# Designing a minibinder against DinB

The target is the damage-inducible protein DinB from Cytophagales.

Target sequence: MEKLFEFNFELNNTFCDFTVRNSCYDNKIRLLLSHIINAQEIWISRIQNEKASLEIWEELSPGSLKEYNEIHLKKFIDIISSRDHDEIISYNSLSGKSYTTSVRDILTHVAFHGIHHRAQVAQLLSEKSIKPPPSDYIYYIRESKTN

Starting binder sequence: GMSPEEQIDAVISAWKNGQKELALEMLRDMRDKGLLTDKIISYFFRNLDDDDEEFIDAFMLITQ

A model of the two together, with the target as the first chain:
Amino acid sequence: MEKLFEFNFELNNTFCDFTVRNSCYDNKIRLLLSHIINAQEIWISRIQNEKASLEIWEELSPGSLKEYNEIHLKKFIDIISSRDHDEIISYNSLSGKSYTTSVRDILTHVAFHGIHHRAQVAQLLSEKSIKPPPSDYIYYIRESKTN
Amino acid sequence: GMSPEEQIDAVISAWKNGQKELALEMLRDMRDKGLLTDKIISYFFRNLDDDDEEFIDAFMLITQ
């Protein structure tokens, strides 16, 4: 699971840097990439029973996005290594409904949520005739094995 | 009548009330009238909660 969250971290930074370099870190792309980070902050805060520092659709500068992403990786690695993954977390949605979810399912959701929204960003890039960065997990794994 | 923001409020309300097909029909109508400007797109996202990933996906498909 740590390797999956390292992948998630690297791809968040890659998409941020790529969209800035191509002058398209705006509108829907900015909202979606910020949303990935905002959701990470909220889920970490739910696990740690703390107040989140970000709102779910808050728009982030590229610098803030990358700063939070790095903080989040450290916290996710700590959660993965130190928490019982079968532990049940109680939390409220933004609409105020109460839910319970295991740490395992929260971590799984965070990873899939990141992949899901980066795929939407890749689609938006393709609509602009910009070839998106490679984003498949298997390509990440293959590159890490060189030498 | 209704401002584009008020129309988005109505779309979100319809979705939350379980009238998903109505909400999408209203959203397509706004798209066809050219009302889904960058400002209105931002307004839509700011008024969602974190449980509406299905709605985000539907919005992305309609506004392609």

Every structure and outcome here comes from computation, and none has been confirmed by experiment.

## Variant 1: T63S

The binder's T63, in helix 4, hydrogen-bonds to target K28 through both backbone and side chain. You need a binder at least as good as the starting design. Is T63S predicted to clear that bar?

Yes, it roughly matches it. Serine keeps both bonds, so the hydroxyl appears sufficient in this setting. With no gain, the starting sequence remains the working design.

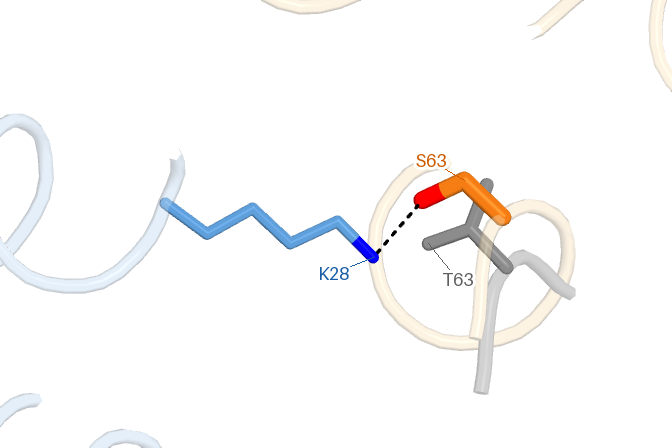
T63S beside target K28, with the old side chain in gray, the new one in orange and target residues in blue. Dashes in these pictures mark polar contacts in a single prediction; the text follows the consensus of the predictions, so the two can differ.

## Variant 2: M60E

Binder M60, in helix 4, rests against target K28, L32 and L124. Suppose M60E were present. Would the modelled binding be poorer?

Yes, and no reliable bound arrangement emerges. A charged carboxylate probably sits badly against two leucines, even with a lysine nearby. M60 stays.

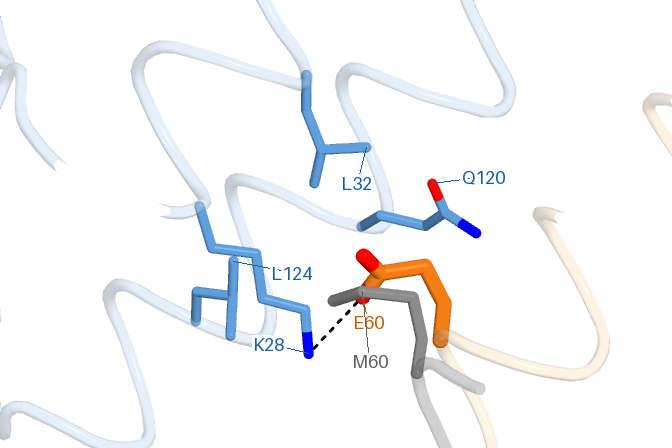
M60E with target K28, L32, Q120 and L124.

## Variant 3: Q64K

Q64, the binder's last residue, only grazes target K28, Q123 and E127. How would Q64K change the predicted interaction?

It likely wouldn't change it. Lysine lies against Q123 and E127, but contacts from a potentially mobile chain end may add little. The working design keeps Q64.

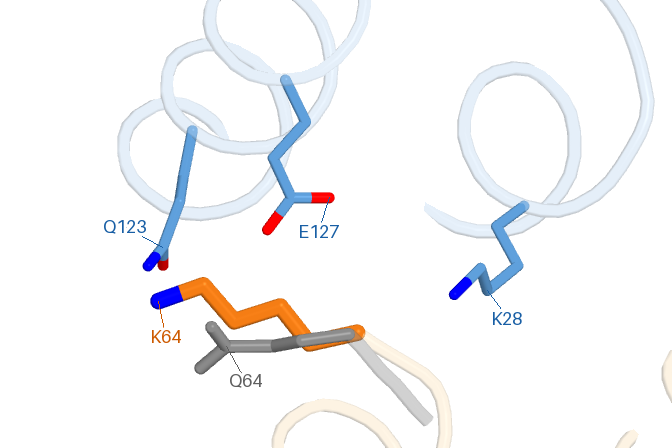
Q64K with target K28, Q123 and E127.

## Variant 4: I41T and S42T

In binder helix 3, I41 leans on target K28, while S42 brushes N27, L31 and E59. Do I41T and S42T together compromise predicted binding relative to the working design?

No, they improve it, and both are carried forward. T41 still meets K28, and T42 lightly touches N27 and L31. These similar contacts do not explain the gain, and neither substitution can be credited alone.

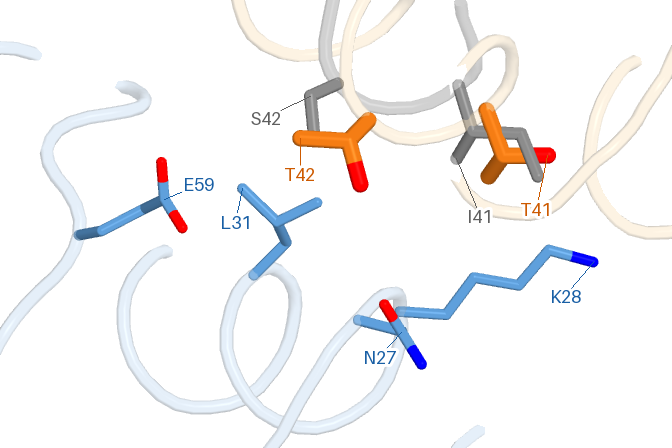
I41T and S42T with target N27, K28, L31 and E59.

## Variant 5: L48I

Binder L48, in the loop after helix 3, lies against target W57. Is it true that L48I would impair predicted recognition?

True, so L48 stays. I48 makes no lasting target contact. Binder F45 gains a backbone hydrogen bond to W57, and contact with target I56 passes from binder D51 to D50. Isoleucine branches closer to the backbone, which may keep it from reaching the tryptophan as leucine does.

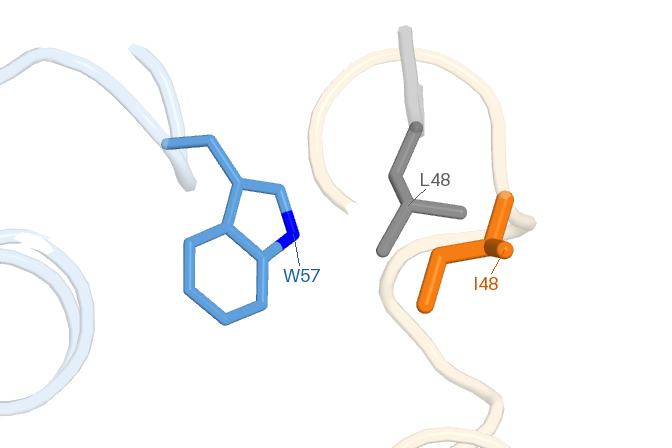
L48I beside target W57.

## Variant 6: I56M and T63E

In helix 4, binder I56 touches target W57, and binder T63 hydrogen-bonds to target K28. Does combining I56M with T63E compromise modelled recognition?

Yes, and the pair is dropped. The binder has no dependable placement on the target. Methionine may be too long, or glutamate may fail to replace the threonine's hydrogen bonding, but their effects cannot be separated.

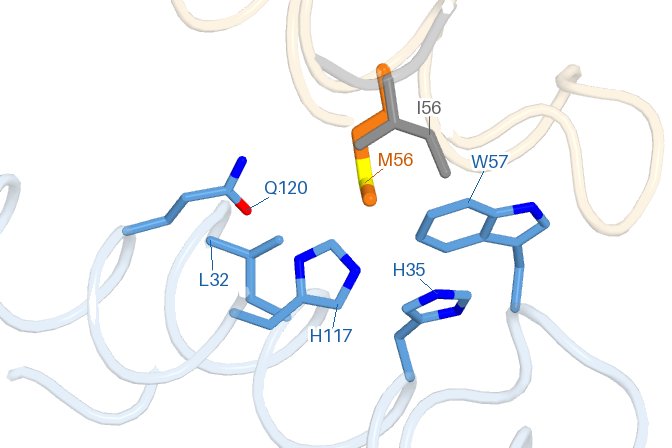
I56M with target L32, H35, W57, H117 and Q120.

## Variant 7: D50Y and D51V

In the binder's loop, D50 makes a backbone hydrogen bond to target W57, and D51 contacts target I56. Is a variant with D50Y and D51V expected to be at least as good as the working design?

No, it falls short, and how it would bind is uncertain. Replacing two small, charged residues with more hydrophobic ones may disturb the loop, though either substitution could be responsible. Both aspartates stay.

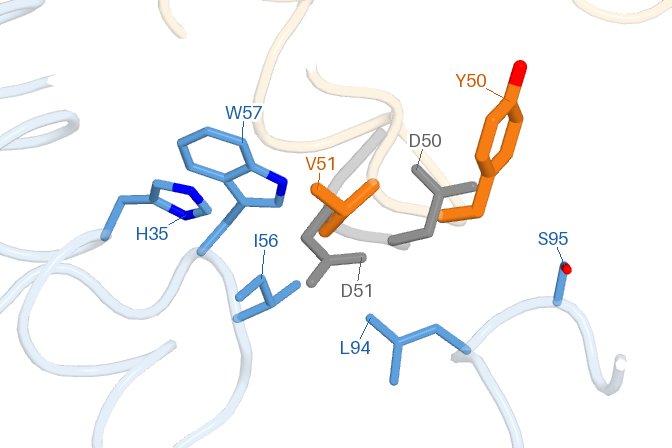
D50Y and D51V with target H35, I56, W57, L94 and S95.

## Variant 8: I56F

Binder I56 sits against target W57. With I56F alone, would the design be a poorer binder in the prediction?

Yes, a poorer one, with no trustworthy bound structure. An aromatic ring can pair well with tryptophan, but this site probably lacks room for it. The substitution is discarded.

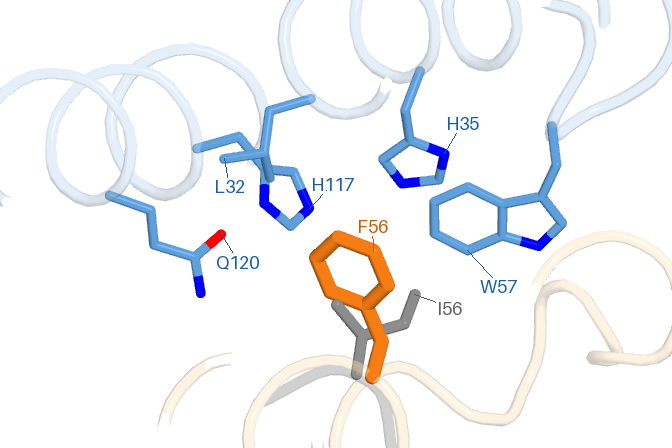
I56F with target L32, H35, W57, H117 and Q120.

## Variant 9: D51I

Binder D51 touches I56 in a target loop. What would D51I do to the computed interaction?

It would weaken it, so D51 stays. I51 contacts target I56 and L94, and binder D50 gains a hydrogen bond to target S95. The added contacts do not account for the decline. The loop may prefer a polar residue here, which would also fit the variant containing D51V.

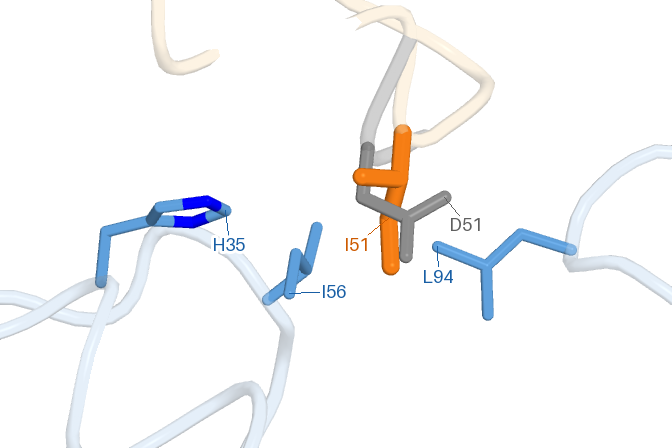
D51I with target H35, I56 and L94.

## Variant 10: I56V

The working design still has I56 against target W57. Does I56V compromise predicted binding?

No, it is an improvement and joins the working design. Valine keeps the W57 contact. Binder D50 gains a salt bridge with target R46, a contact with S93 and a hydrogen bond to the L94 backbone, while binder D51 leaves target I56. A smaller side chain may let the binder settle more snugly, consistent with the setbacks involving methionine and phenylalanine.

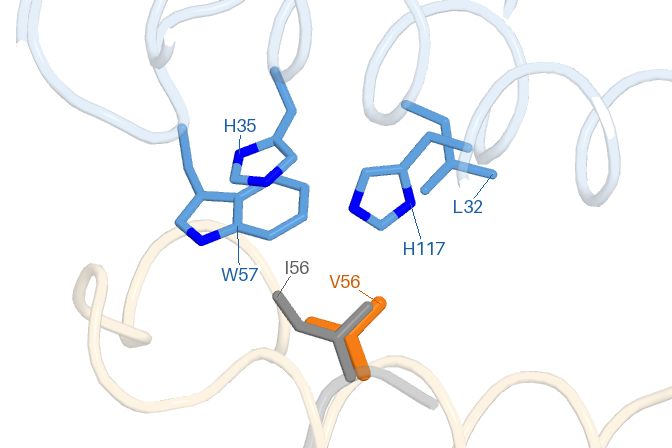
I56V with target L32, H35, W57 and H117.

## Variant 11: D57N and Q64M

Binder D57, in helix 4, hydrogen-bonds to target H116 and Q120, and binder Q64 now hydrogen-bonds to target Q123. True or false: D57N with Q64M would impair modelled recognition.

True, and neither is kept. N57 retains both bonding partners, while M64 rests against Q123 and E127 without the hydrogen bond. Losing that bond or the aspartate's charge could be the cause.

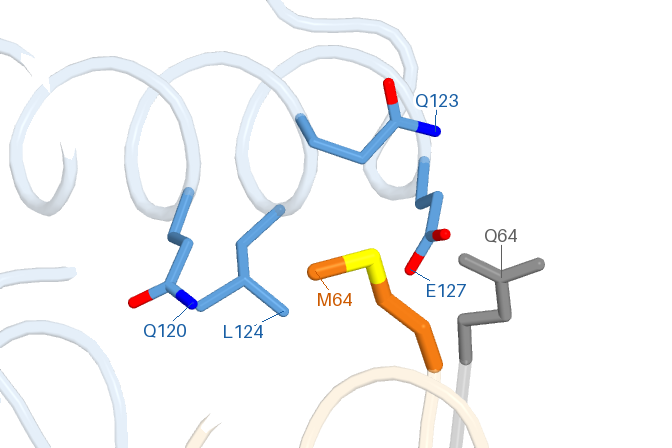
Q64M with target Q120, Q123, L124 and E127.

## Variant 12: T63S

With T41, T42 and V56 now in the binder, T63 still hydrogen-bonds to target K28. Does T63S compromise predicted recognition in this background?

Yes, so T63 stays. Serine preserves the bond, but binder D50 loses its contacts with target R46, S93 and L94, while binder D51 picks up L94. The link to that distant loop is unclear. A substitution that is neutral in one background can be costly in another.

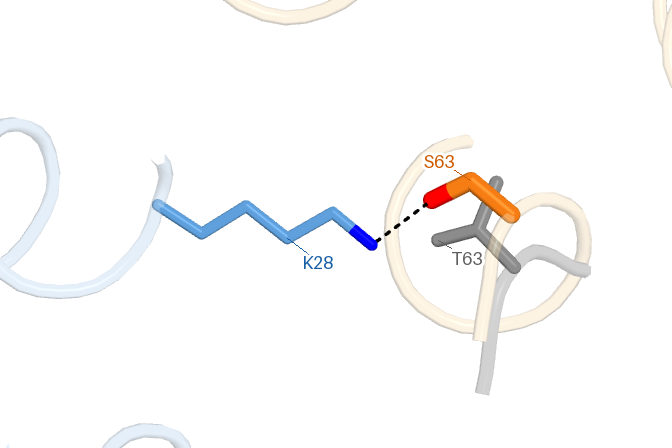
T63S beside target K28.

## Variant 13: T42I and M60F

Binder T42 skims target N27, L31 and E59, while binder M60 nestles among target K28, L32, Q120 and L124. Is T42I with M60F predicted to at least equal the working design?

No, it falls short and is set aside. I42 meets E59, and binder D49 gains contact with target L94. F60 touches Q120, Q123 and L124 but loses K28 and L32. A rigid ring may fit less well than flexible methionine, although T42I could also contribute.

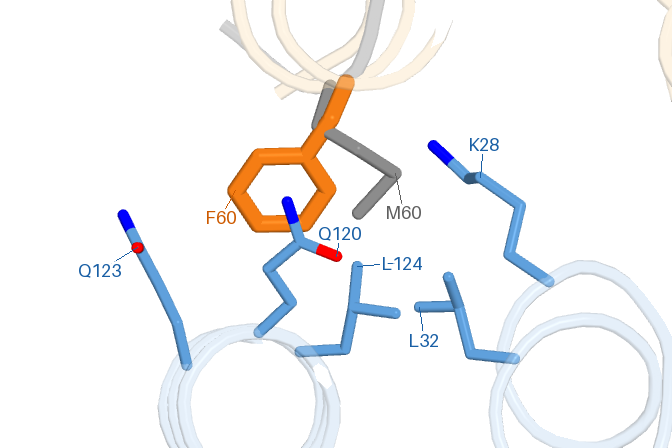
M60F with target K28, L32, Q120, Q123 and L124.

## Variant 14: V11S

Binder V11, in helix 1, has no persistent contact with the target. Suppose V11S were present. Would the expected binding be poorer?

No, it would be better, and S11 is carried forward. Serine also stays clear of the target, but the binder's own R46 gains contact with target W57. The effect is presumably indirect, perhaps through a shift in how the binder's helices sit together.

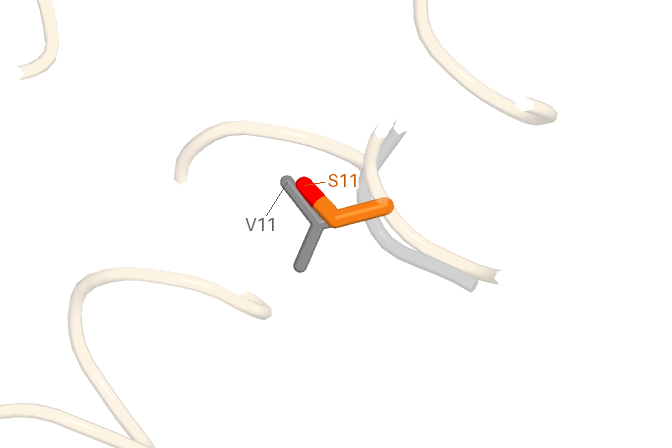
V11S, with no target residue near enough to draw.

## Variant 15: D29S

Binder D29, in helix 2, also lacks any consistent target contact. How would D29S affect the modelled interaction?

It would leave it about the same. S29 likewise forms no stable contact, so the charge here probably matters little for recognition. The working design keeps D29.

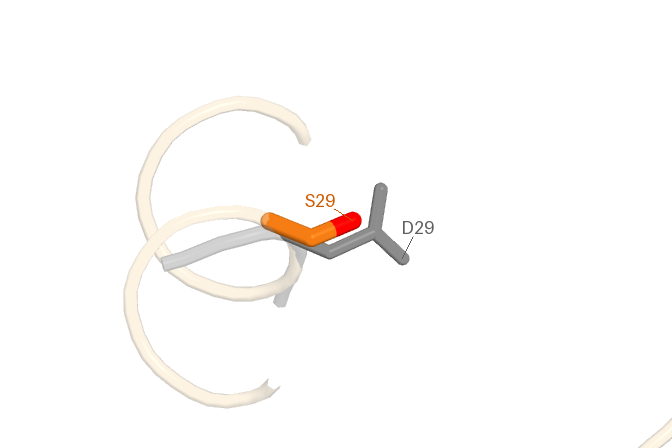
D29S, with no target residue near enough to draw.

## Variant 16: T63S

In the working design, which now includes S11, T63 hydrogen-bonds to target K28. Does T63S compromise computed binding here?

Yes, and T63 is retained. Serine keeps the bond and adds one through its backbone, so the contacts do not explain the loss. Threonine's methyl group may steady the helix end in a way that matters in the improved designs but not in the starting one.

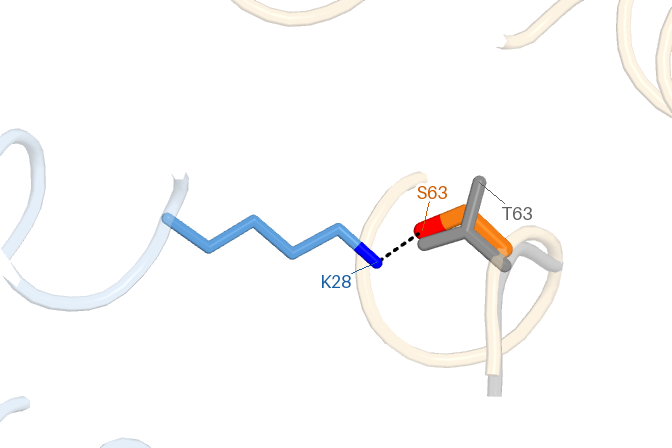
T63S beside target K28.

## The resulting design

The best design carries V11S, I41T, S42T and I56V. It is predicted to bind far better than the starting design, with a confidently modelled interface.

Final binder sequence: GMSPEEQIDASISAWKNGQKELALEMLRDMRDKGLLTDKITTYFFRNLDDDDEEFVDAFMLITQ

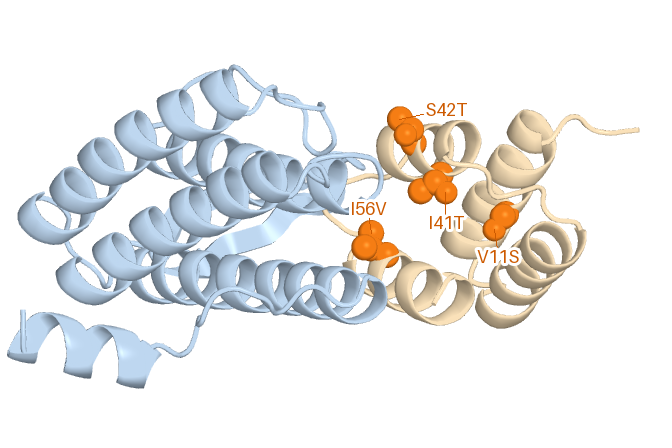
The final complex, with the target in pale blue, the binder in pale orange and side chains that differ from the start as orange spheres.

## What this target wants from a binder

Along binder helix 4, the predictions favor small, hydrophobic valine at 56 against target W57, methionine at 60 among target K28, L32, Q120 and L124, and threonine at 63 bonded to target K28. Binder D57 bonds to target H116 and Q120, and binder E53, never substituted, bonds to target H35, H113 and H117.

In helix 3, the modelled interface uses binder D38 at target N27, T41 at K28, F45 at L31 and W57, and R46 at W57 and E59. The threonines at 41 and 42 are supported only as a pair. Away from the interface, serine is favored at 11.

In the binder's loop, the predictions favor leucine at 48 and the existing aspartates. Binder D49 touches target L94, D50 pairs with target R46 and the L94 backbone, and D51 bonds to target S93 and S95.

The predictions argue against bulk at binder position 56, glutamate at 60, isoleucine at 48 or 51, and serine at 63 in the improved designs. Extra contacts alone do not guarantee better predicted binding.